# Design review: a minibinder for a putative pre-16S rRNA nuclease

A proline in a short loop between two helices is the landmark of this site on a putative pre-16S rRNA nuclease from Katanobacteria. The helix before it is largely acidic, and the one after it mixes basic and aliphatic side chains. Structures and outcomes here were all computed, and none was measured.

Target sequence: MIKQDKNPYMDKFVVGVDFGTATTGLALGKNGAVSPVSSIELQDKLYAVSQVCKLARENKAALIVIGLPLTELGKETGQSIEVRRFAKLIATRIGTPVRFVNEHGTTEEAEDKAIEDGLPRKVRRKVDSISAAIILKRFFADEGLD

Starting binder: GPVERAAARVRRNRRPLRRLARRLKQAPGDDDVSDADVERFGQLLRNYTLSKDALRRQIEREARAAQ

This is the structural model for those sequences.
């Protein structure tokens, strides 16, 4: 008996990506459960692309979700333009669709910056992977899968 | 109310995160940071970030209900 359309991402892996200027964070999720995976120091954009694609292929991911840092008014930023370029490179290498989650931060940004400024690189990499997991959590919430 | 309770949770989660961050910033380099400290920082960061998201959603819910 079929009651409703099934969400296309139910029971499917989704890759989350937090593309930063210096690092890229990766996470993996399914059915609202998310797990930080890694952080890549971005010395070469193509290497980061290859790692996203590798994670997606290894897990047969149905979707790659990337955080898109827009302004509060929804306008592009320099970083959001770079995110779109990064997504395009991914799309040329893998058939998995790419989708954006809008990430305009309006909360205690100064306090968060104060916490993060000066952290050892080892700890900074953890920050990046958790950010990617949060992007996925927001995606699953938006899709009603949490 | 619910917003005030969510905001209190954010502050409770921020305090241990800020304290651990301060300690870790004093490490001379990566070799002086234990894996256990990295994992603990990750746990605290997750709790803090999720509590901020919960507060934001609660504020949005109450704003929508007030229209």
């Amino acid at each position: 008996m079929i009651k409703q359309d099934k969400n296309p991402y139910m029971d499917k892996f989704v890759v989350g990506v937090d593309f930063g200027t210096a690092t890229t964070g990766l996470a993996l999720g399914k059915n609202g459960a998310v797990s930080p995976v890694s952080s890549i120091e971005l010395q070469d954009k193509l290497y980061a692309v290859s790692q996203v694609c590798k994670l997606a292929r290894e897990n047969k991911a149905a979707l790659i979700v990337i955080g898109l840092p827009l302004t509060e008014l929804g306008k592009e930023t320099g970083q959001s333009i770079e995110v779109r370029r990064f997504a395009k490179l991914i799309a040329t290498r893998i058939g998995t669709p790419v989708r954006f989650v809008n990430e305009h931060g309006t909360t205690e940004e100064a306090e968060d910056k104060a916490i993060e400024d000066g952290l050892p690189r080892k700890v900074r990499r953890k920050v990046d992977s958790i950010s990617a997991a949060i992007i996925l959590k927001r995606f699953f919430a938006d899709e009603g899968l949490d | 109310g619910p917003v005030e309770r969510a905001a209190a949770r954010v502050r409770r989660n921020r305090r241990p995160l800020r304290r651990l961050a301060r300690r870790l910033k004093q490490a001379p380099g990566d070799d002086d940071v234990s894996d256990a400290d990295v994992e603990r920082f990750g746990q605290l960061l997750r709790n803090y970030t999720l509590s901020k998201d919960a507060l934001r959603r609660q504020i949005e819910r109450e704003a929508r209900a007030a229209q």

The 67-residue binder began with helix 1 near the target's Ile115, a loop beside Pro120, and helix 2 running from Lys122 to Arg138. Below, Val34 and all residues numbered above 100 are the target's, and the rest are the binder's. Each variant was built on the running best.

## F41K/R46S/K52R

In helix 2, Phe41 lay against Leu119, Val123 and Val127, Arg46 grazed Val34 and Ile130, and Lys52 paired with Asp112. The prediction flagged a possible large affinity loss. No reliable pose emerged. Putting a charge into Phe41's hydrophobic pocket was the likeliest cause, though it was not tested alone.

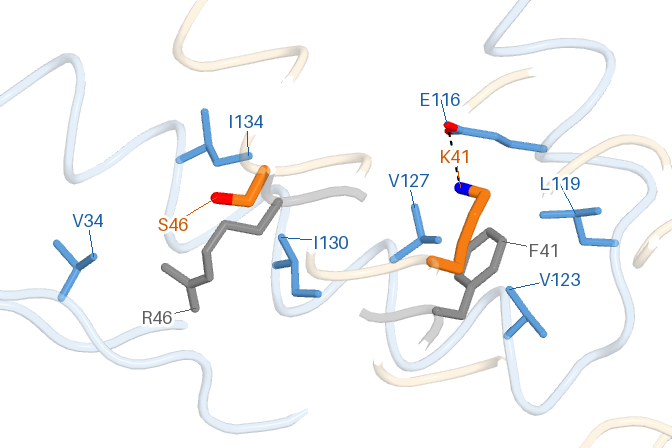
F41K and R46S near Val34, Leu119, Val123, Val127 and Ile130, with old side chains gray, new ones orange and target residues blue. In every panel, a dashed line is a polar contact in that particular model; the text counts only contacts that most of the models share.

## L24W/G42Y/R46L

Leu24 in helix 1 rested on Pro120 and Val123, while Gly42 and Arg46 in helix 2 only skimmed Ile130 and nearby residues. Against the target, this variant was predicted to perform worse than the running best. Trp24 added Leu119, Tyr42 met Ile130 and Leu46 brushed Ile134. However, Leu17 left Ile115 and Lys25 lost hydrogen bonds, suggesting that the extra bulk displaced helix 1.

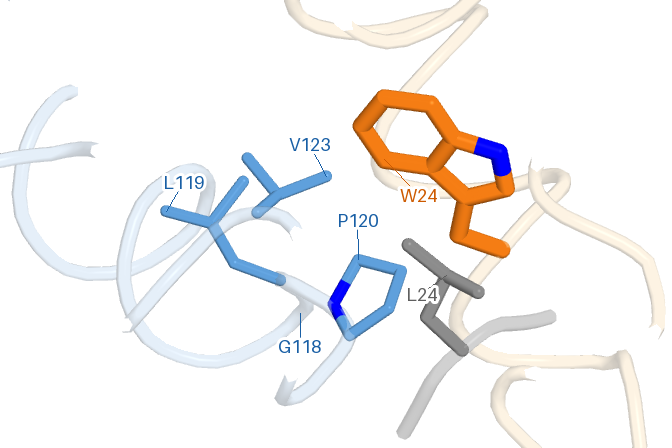
L24W beside Gly118, Leu119, Pro120 and Val123.

## T49H/Q58R

In helix 2, Thr49 touched Ile134 and Gln58 had no lasting partner. In the computed standing, this pair outperformed the starting design and became the running best. His49 stayed on Ile134 and Arg58 remained free, so the contacts did not explain the gain.

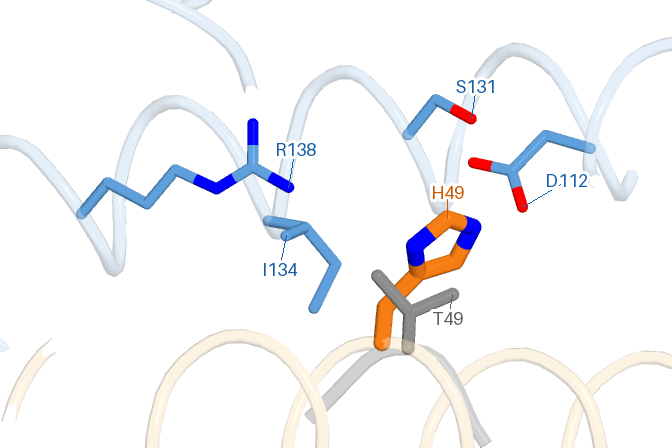
T49H among Asp112, Ser131, Ile134 and Arg138.

## K25R/E39M/L50K

Lys25 in helix 1 hydrogen-bonded to the backbone of Ala114, Ile115 and Asp117. In helix 2, Glu39 paired with Lys126 and Leu50 touched Ile134. The computed flag was a possible no-op for affinity, and the swaps were dropped. Arg25 packed on Gly118 and Leu119 without those backbone bonds, and Met39 and Lys50 found no partner. Other contacts also fell away, perhaps offset by a new Arg18–Asp112 salt bridge and Arg46 packing on Ile130.

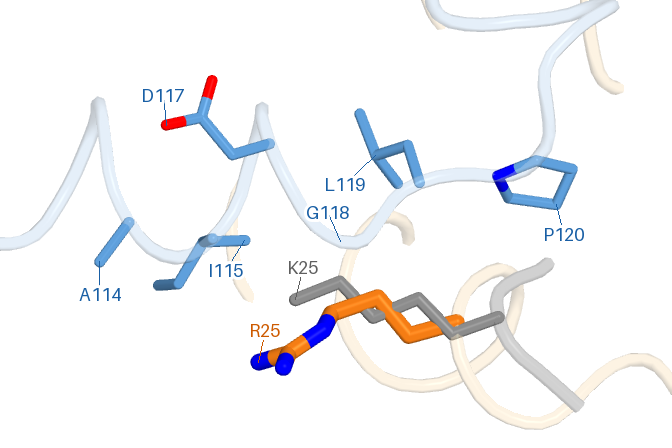
K25R beside Ala114, Ile115 and the loop from Asp117 to Pro120.

## V33E/G42L

Val33 in the loop packed on Pro120 and Lys122 and bonded to the latter through its backbone. Gly42 in helix 2 lay just within reach of Lys126 and Ile130. The variant was modelled as doing worse than the running best. Leu42 pressed on both neighbours, but Glu33 disengaged and helix 1 lost contacts with Ala114, Ile115 and Val123. A poorly suited charge near the proline, crowding at 42, or both could have been responsible.

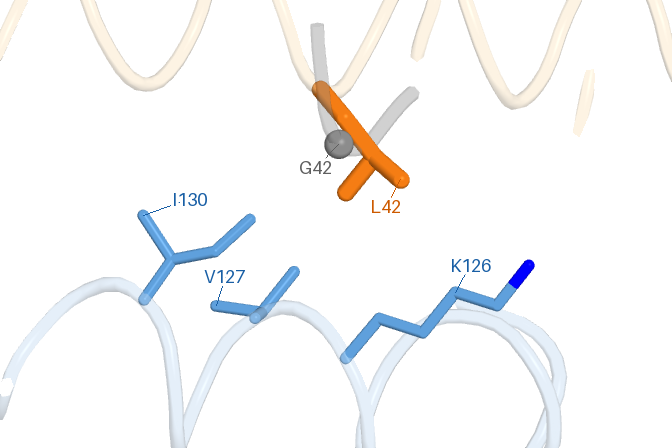
G42L facing Lys126, Val127 and Ile130.

## A21K/L24K

In helix 1, Ala21 lightly touched Ile115 and Leu119, and Leu24 sat on Val123. The predicted standing fell far below the running best. The binder could not be placed with confidence, probably because the lysines faced nonpolar surface that offered their charges no compensation.

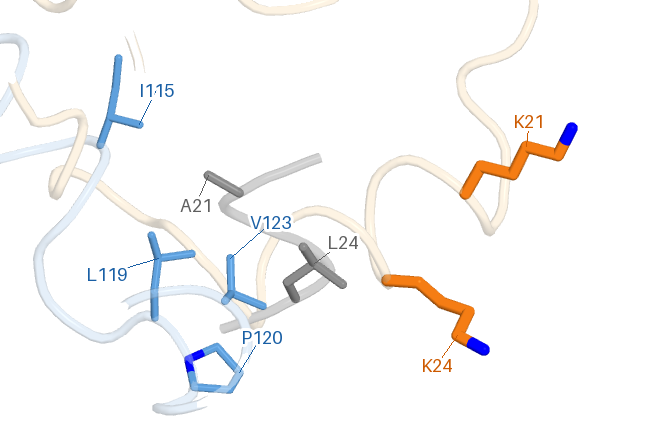
A21K and L24K laid onto the earlier pose, near Ile115, Leu119, Pro120 and Val123.

## L17V/R18Y

Leu17 in helix 1 leaned on Ile115, and Arg18 only grazed Glu111. The prediction suggested little change in affinity, and the running best stayed. Val17 and Tyr18 both met Ile115, so the ring may have made up for the shorter aliphatic side chain.

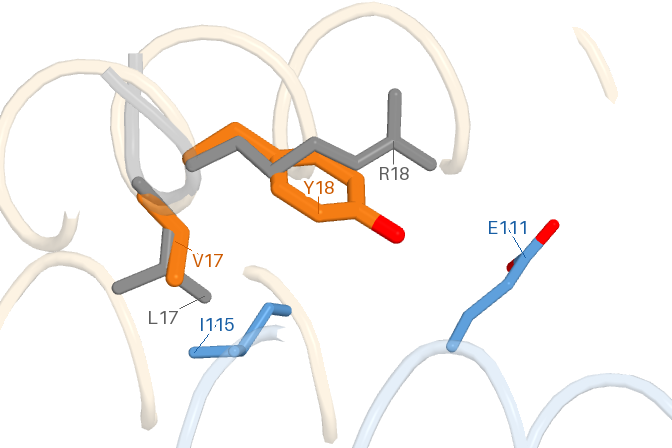
L17V and R18Y beside Glu111 and Ile115.

## R14F/K25R/L45F

In helix 1, Arg14 formed a salt bridge with Glu111 and Lys25 bonded to the backbone of Ala114, Ile115 and Asp117. Leu45 in helix 2 contacted Val127 and Ile130. Against the target, the variant was predicted to beat the running best, and all three swaps were carried forward.

Phe14 traded the bridge for packing on Ile115, Arg25 kept the backbone bonds this time, and Phe45 extended its reach to Glu116 and Ile134. Broader hydrophobic coverage was a plausible reason, although no single swap could be credited.

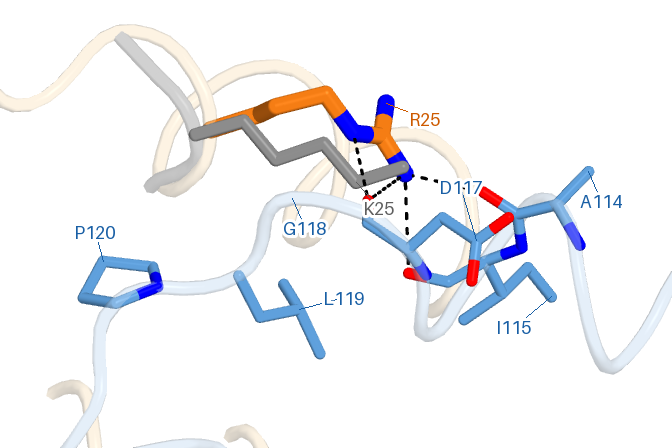
K25R with Ala114, Ile115, Asp117, Gly118, Leu119 and Pro120.

## D30Y/E39Q/H49Y

Asp30 in the loop hydrogen-bonded to the backbone of Arg121 and Lys122. In helix 2, Glu39 paired with Lys126 and His49 touched Asp112 and Ile134. This set underperformed the running best in the model. Tyr49 gained hydrogen bonds to Asp112 and Glu116, but Tyr30 merely rested on Lys122, and Gln39 reduced the salt bridge to a hydrogen bond. Removing acids from this basic stretch probably cost more than Tyr49 supplied.

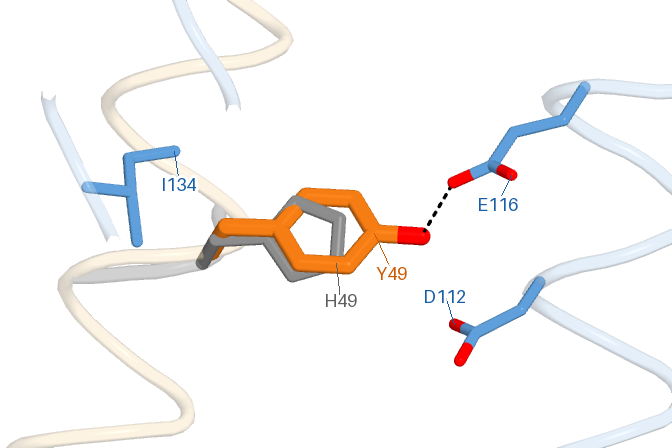
H49Y near Asp112, Glu116 and Ile134.

## F14M/K52D

Phe14 in helix 1 covered Ile115, while Lys52 in helix 2 touched Glu108 and paired with Asp112. A possible large drop in affinity was flagged computationally. Met14 still reached Ile115, but Asp52 had no partner, the pose shifted, and Tyr48 and His49 lost Asp112. Repulsion between Asp52 and this acidic patch seemed the likeliest explanation.

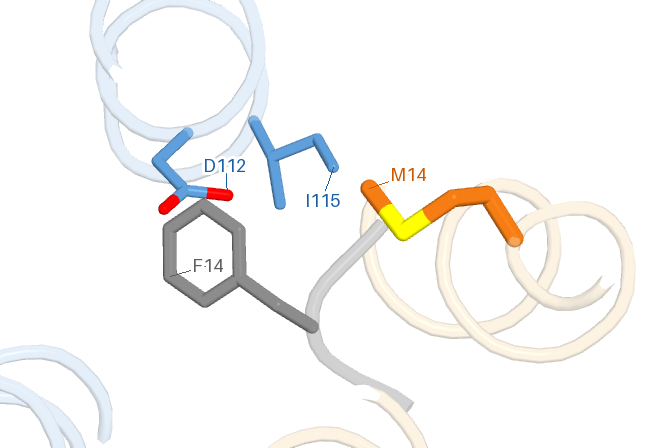
F14M near Asp112 and Ile115, with the old binder laid onto the new pose.

## A27R/D53E

Ala27 in the loop brushed Pro120, and Asp53 in helix 2 formed a salt bridge with Arg138. Predicted performance was on par with the running best, which was retained. Arg27 made no stable contact and Glu53 preserved the bridge, suggesting that either acid could serve. A new Arg57–Asp146 pair brought no evident net benefit.

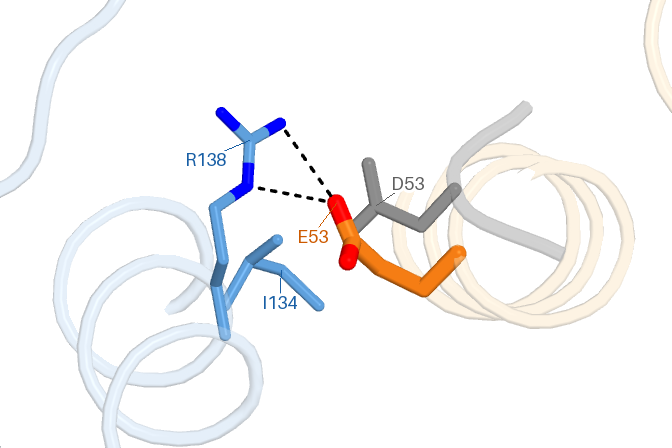
D53E beside Ile134 and Arg138.

## D35T/F41V

In helix 2, Asp35 paired with Lys122 and Phe41 spanned Leu119, Val123 and Val127. The computed standing was below the running best. Thr35 lost the bridge, and Val41 reached only Val123. Valine was probably too small for the pocket, though the lost charge pair could also have contributed.

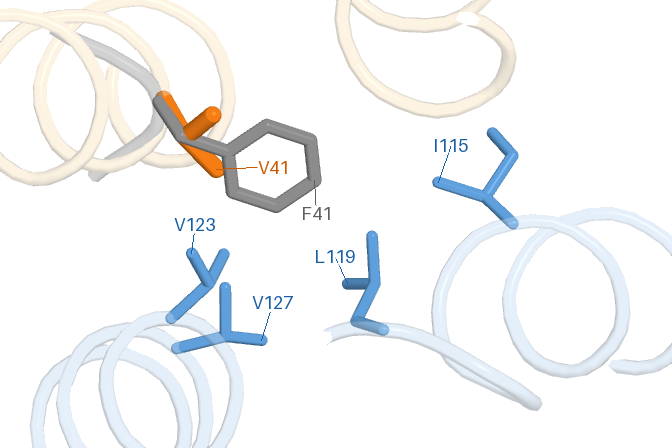
F41V facing Ile115, Leu119, Val123 and Val127.

## D35Y/R46F

Asp35 in helix 2 held its salt bridge to Lys122, and Arg46, further along, lay on Ile130. The prediction flagged a possible affinity gain, and this variant became the running best. Tyr35 had no persistent contact, so the bridge appeared dispensable here. Phe46 spread across Val34, Ile130, Ile134 and Lys137, and Asp30 added a backbone bond to Lys122. The ring's wider coverage was the likely benefit, though it was not isolated.

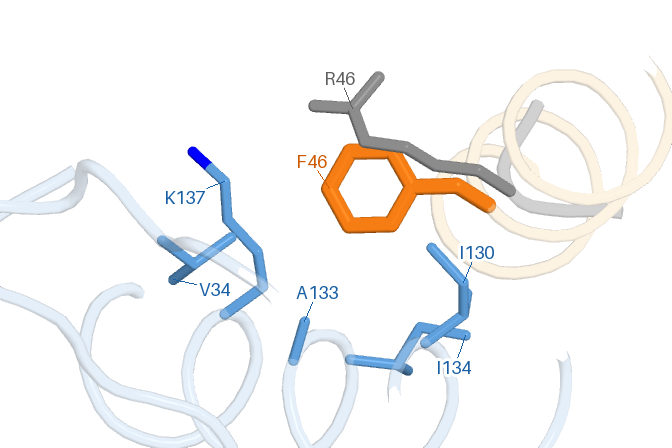
R46F among Val34, Ile130, Ala133, Ile134 and Lys137.

## R25A/F46P/R56Y

Arg25 in helix 1 bonded to the backbone of Ala114, Ile115 and Asp117. In helix 2, Phe46 covered the patch around Ile130, and Arg56 sat near the like-charged Arg138. Against the target, the variant was predicted to fare far worse than the running best. It had no credible pose. Alanine could not supply Arg25's bonds, and proline removed a ring and probably disrupted the helix, masking any relief of repulsion at 56.

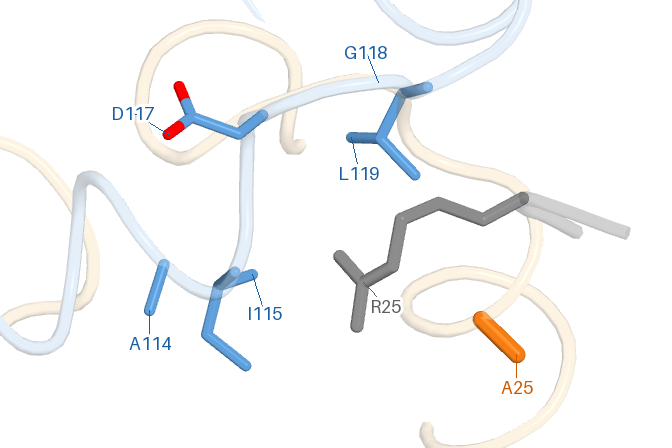
R25A laid onto the earlier pose, beside Ala114, Ile115, Asp117, Gly118 and Leu119.

## G42A/R57F

In helix 2, Gly42 skimmed Lys126 and Ile130, and Arg57 now paired with Asp142. The pair of swaps trailed the running best in the prediction. Ala42 packed on both neighbours, while Phe57 made no lasting contact. The lost bridge could explain this, as could a gap too tight even for a methyl group.

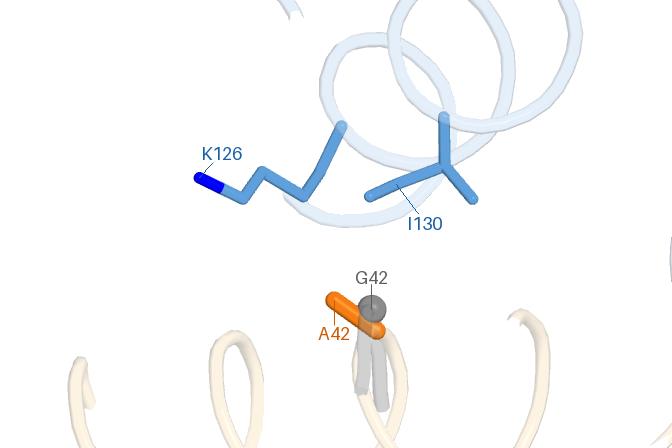
G42A beside Lys126 and Ile130.

## F14L/L24G

In helix 1, Phe14 lay on Ile115 and Leu24 on Pro120 and Val123. The computed flag was a possible steep loss of affinity. No dependable pose was found. Glycine probably emptied a hydrophobic contact and loosened the helix, and the smaller residue at 14 may have added to the damage.

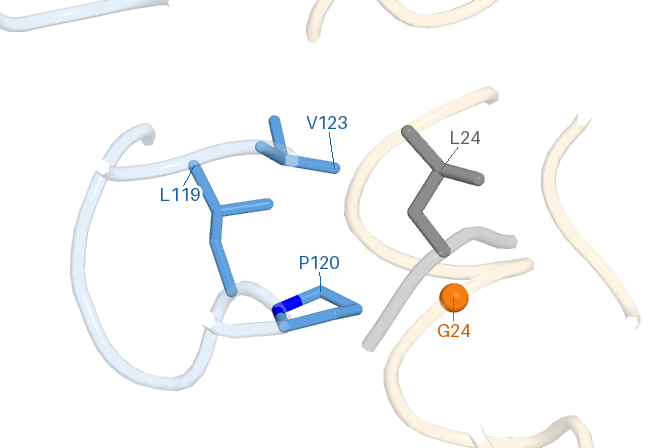
L24G laid onto the earlier pose, near Leu119, Pro120 and Val123.

## V33Y/L50D

Val33 in the loop touched Pro120 and bonded through its backbone to Lys122, while Leu50 in helix 2 lay along Lys137. Predicted performance was far worse than the running best. The binding mode was left unresolved. Tyrosine may have crowded the loop, and aspartate may have suited neither the helix nor the nonpolar stem of Lys137.

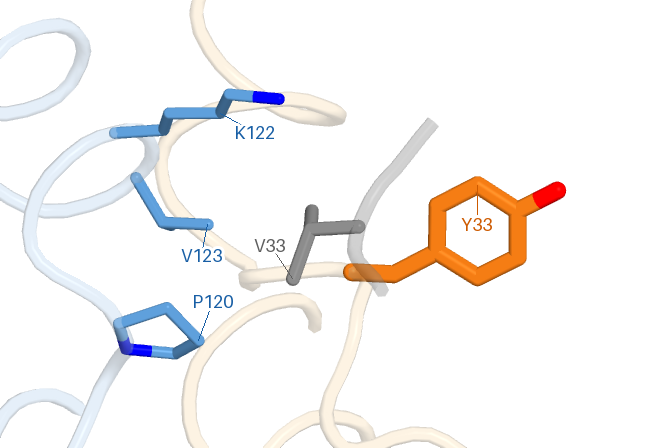
V33Y laid onto the earlier pose, beside Pro120, Lys122 and Val123.

## E39S/F45V

In helix 2, Glu39 paired with Lys126 and Phe45 spanned Glu116, Val127, Ile130 and Ile134. The modelled standing was far behind the running best. The complex could not be placed reliably. Since Glu39 had been replaced earlier without overall loss, shrinking the central Phe45 was the stronger suspect.

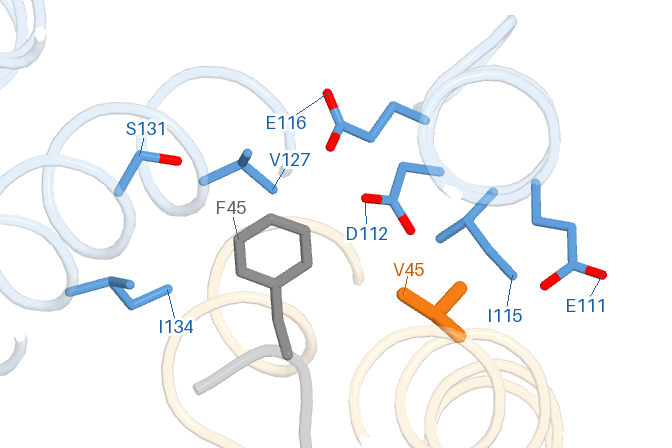
F45V laid onto the earlier pose, among Asp112, Ile115, Glu116, Val127 and Ile134.

## What this target wants from a binder

The best design carried R14F/K25R/D35Y/L45F/R46F/T49H/Q58R. It was predicted to bind far better than the start, with a confidently modelled interface.

Final binder: GPVERAAARVRRNFRPLRRLARRLRQAPGDDDVSYADVERFGQLFFNYHLSKDALRRRIEREARAAQ

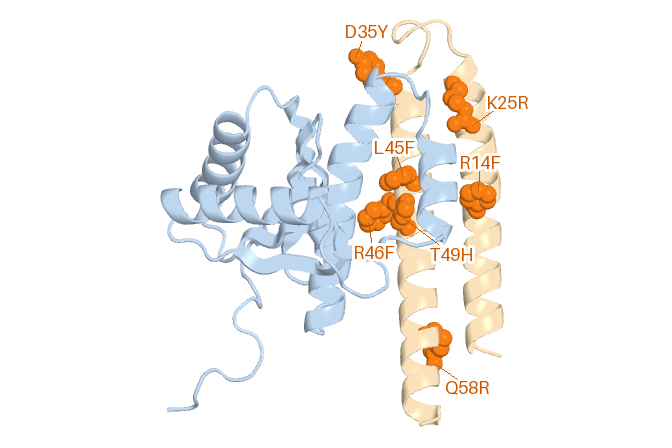
The final complex, with the target pale blue, the binder pale orange and side chains that differ from the start as orange spheres.

The predictions favored a hydrophobic centre built on aromatic rings: Phe41 against Leu119, Val123 and Val127, Phe45 across Val127, Ile130 and Ile134, and Phe46 reaching toward Val34. They also favored nonpolar cover for Ile115 from positions 14, 17 and 21, and the moderately sized Leu24 and Val33 around Pro120.

Around that centre, they favored lysine or arginine at 25 and aspartate at 30 to bond with the target's backbone. Complementary charges lined the edges, with Lys52 at Asp112, an acid at 53 for Arg138, Arg57 at Asp142 and, less critically, Glu39 at Lys126.

Because swaps always came in groups, the cautions remain inferences. The predictions argued against charges at 21, 24, 33 or 41, an acid at 52, smaller side chains at 41 or 45, and new glycine or proline within the helices. Every variant that enlarged Gly42 also did worse despite added packing there, so more contact alone did not make a better predicted binder.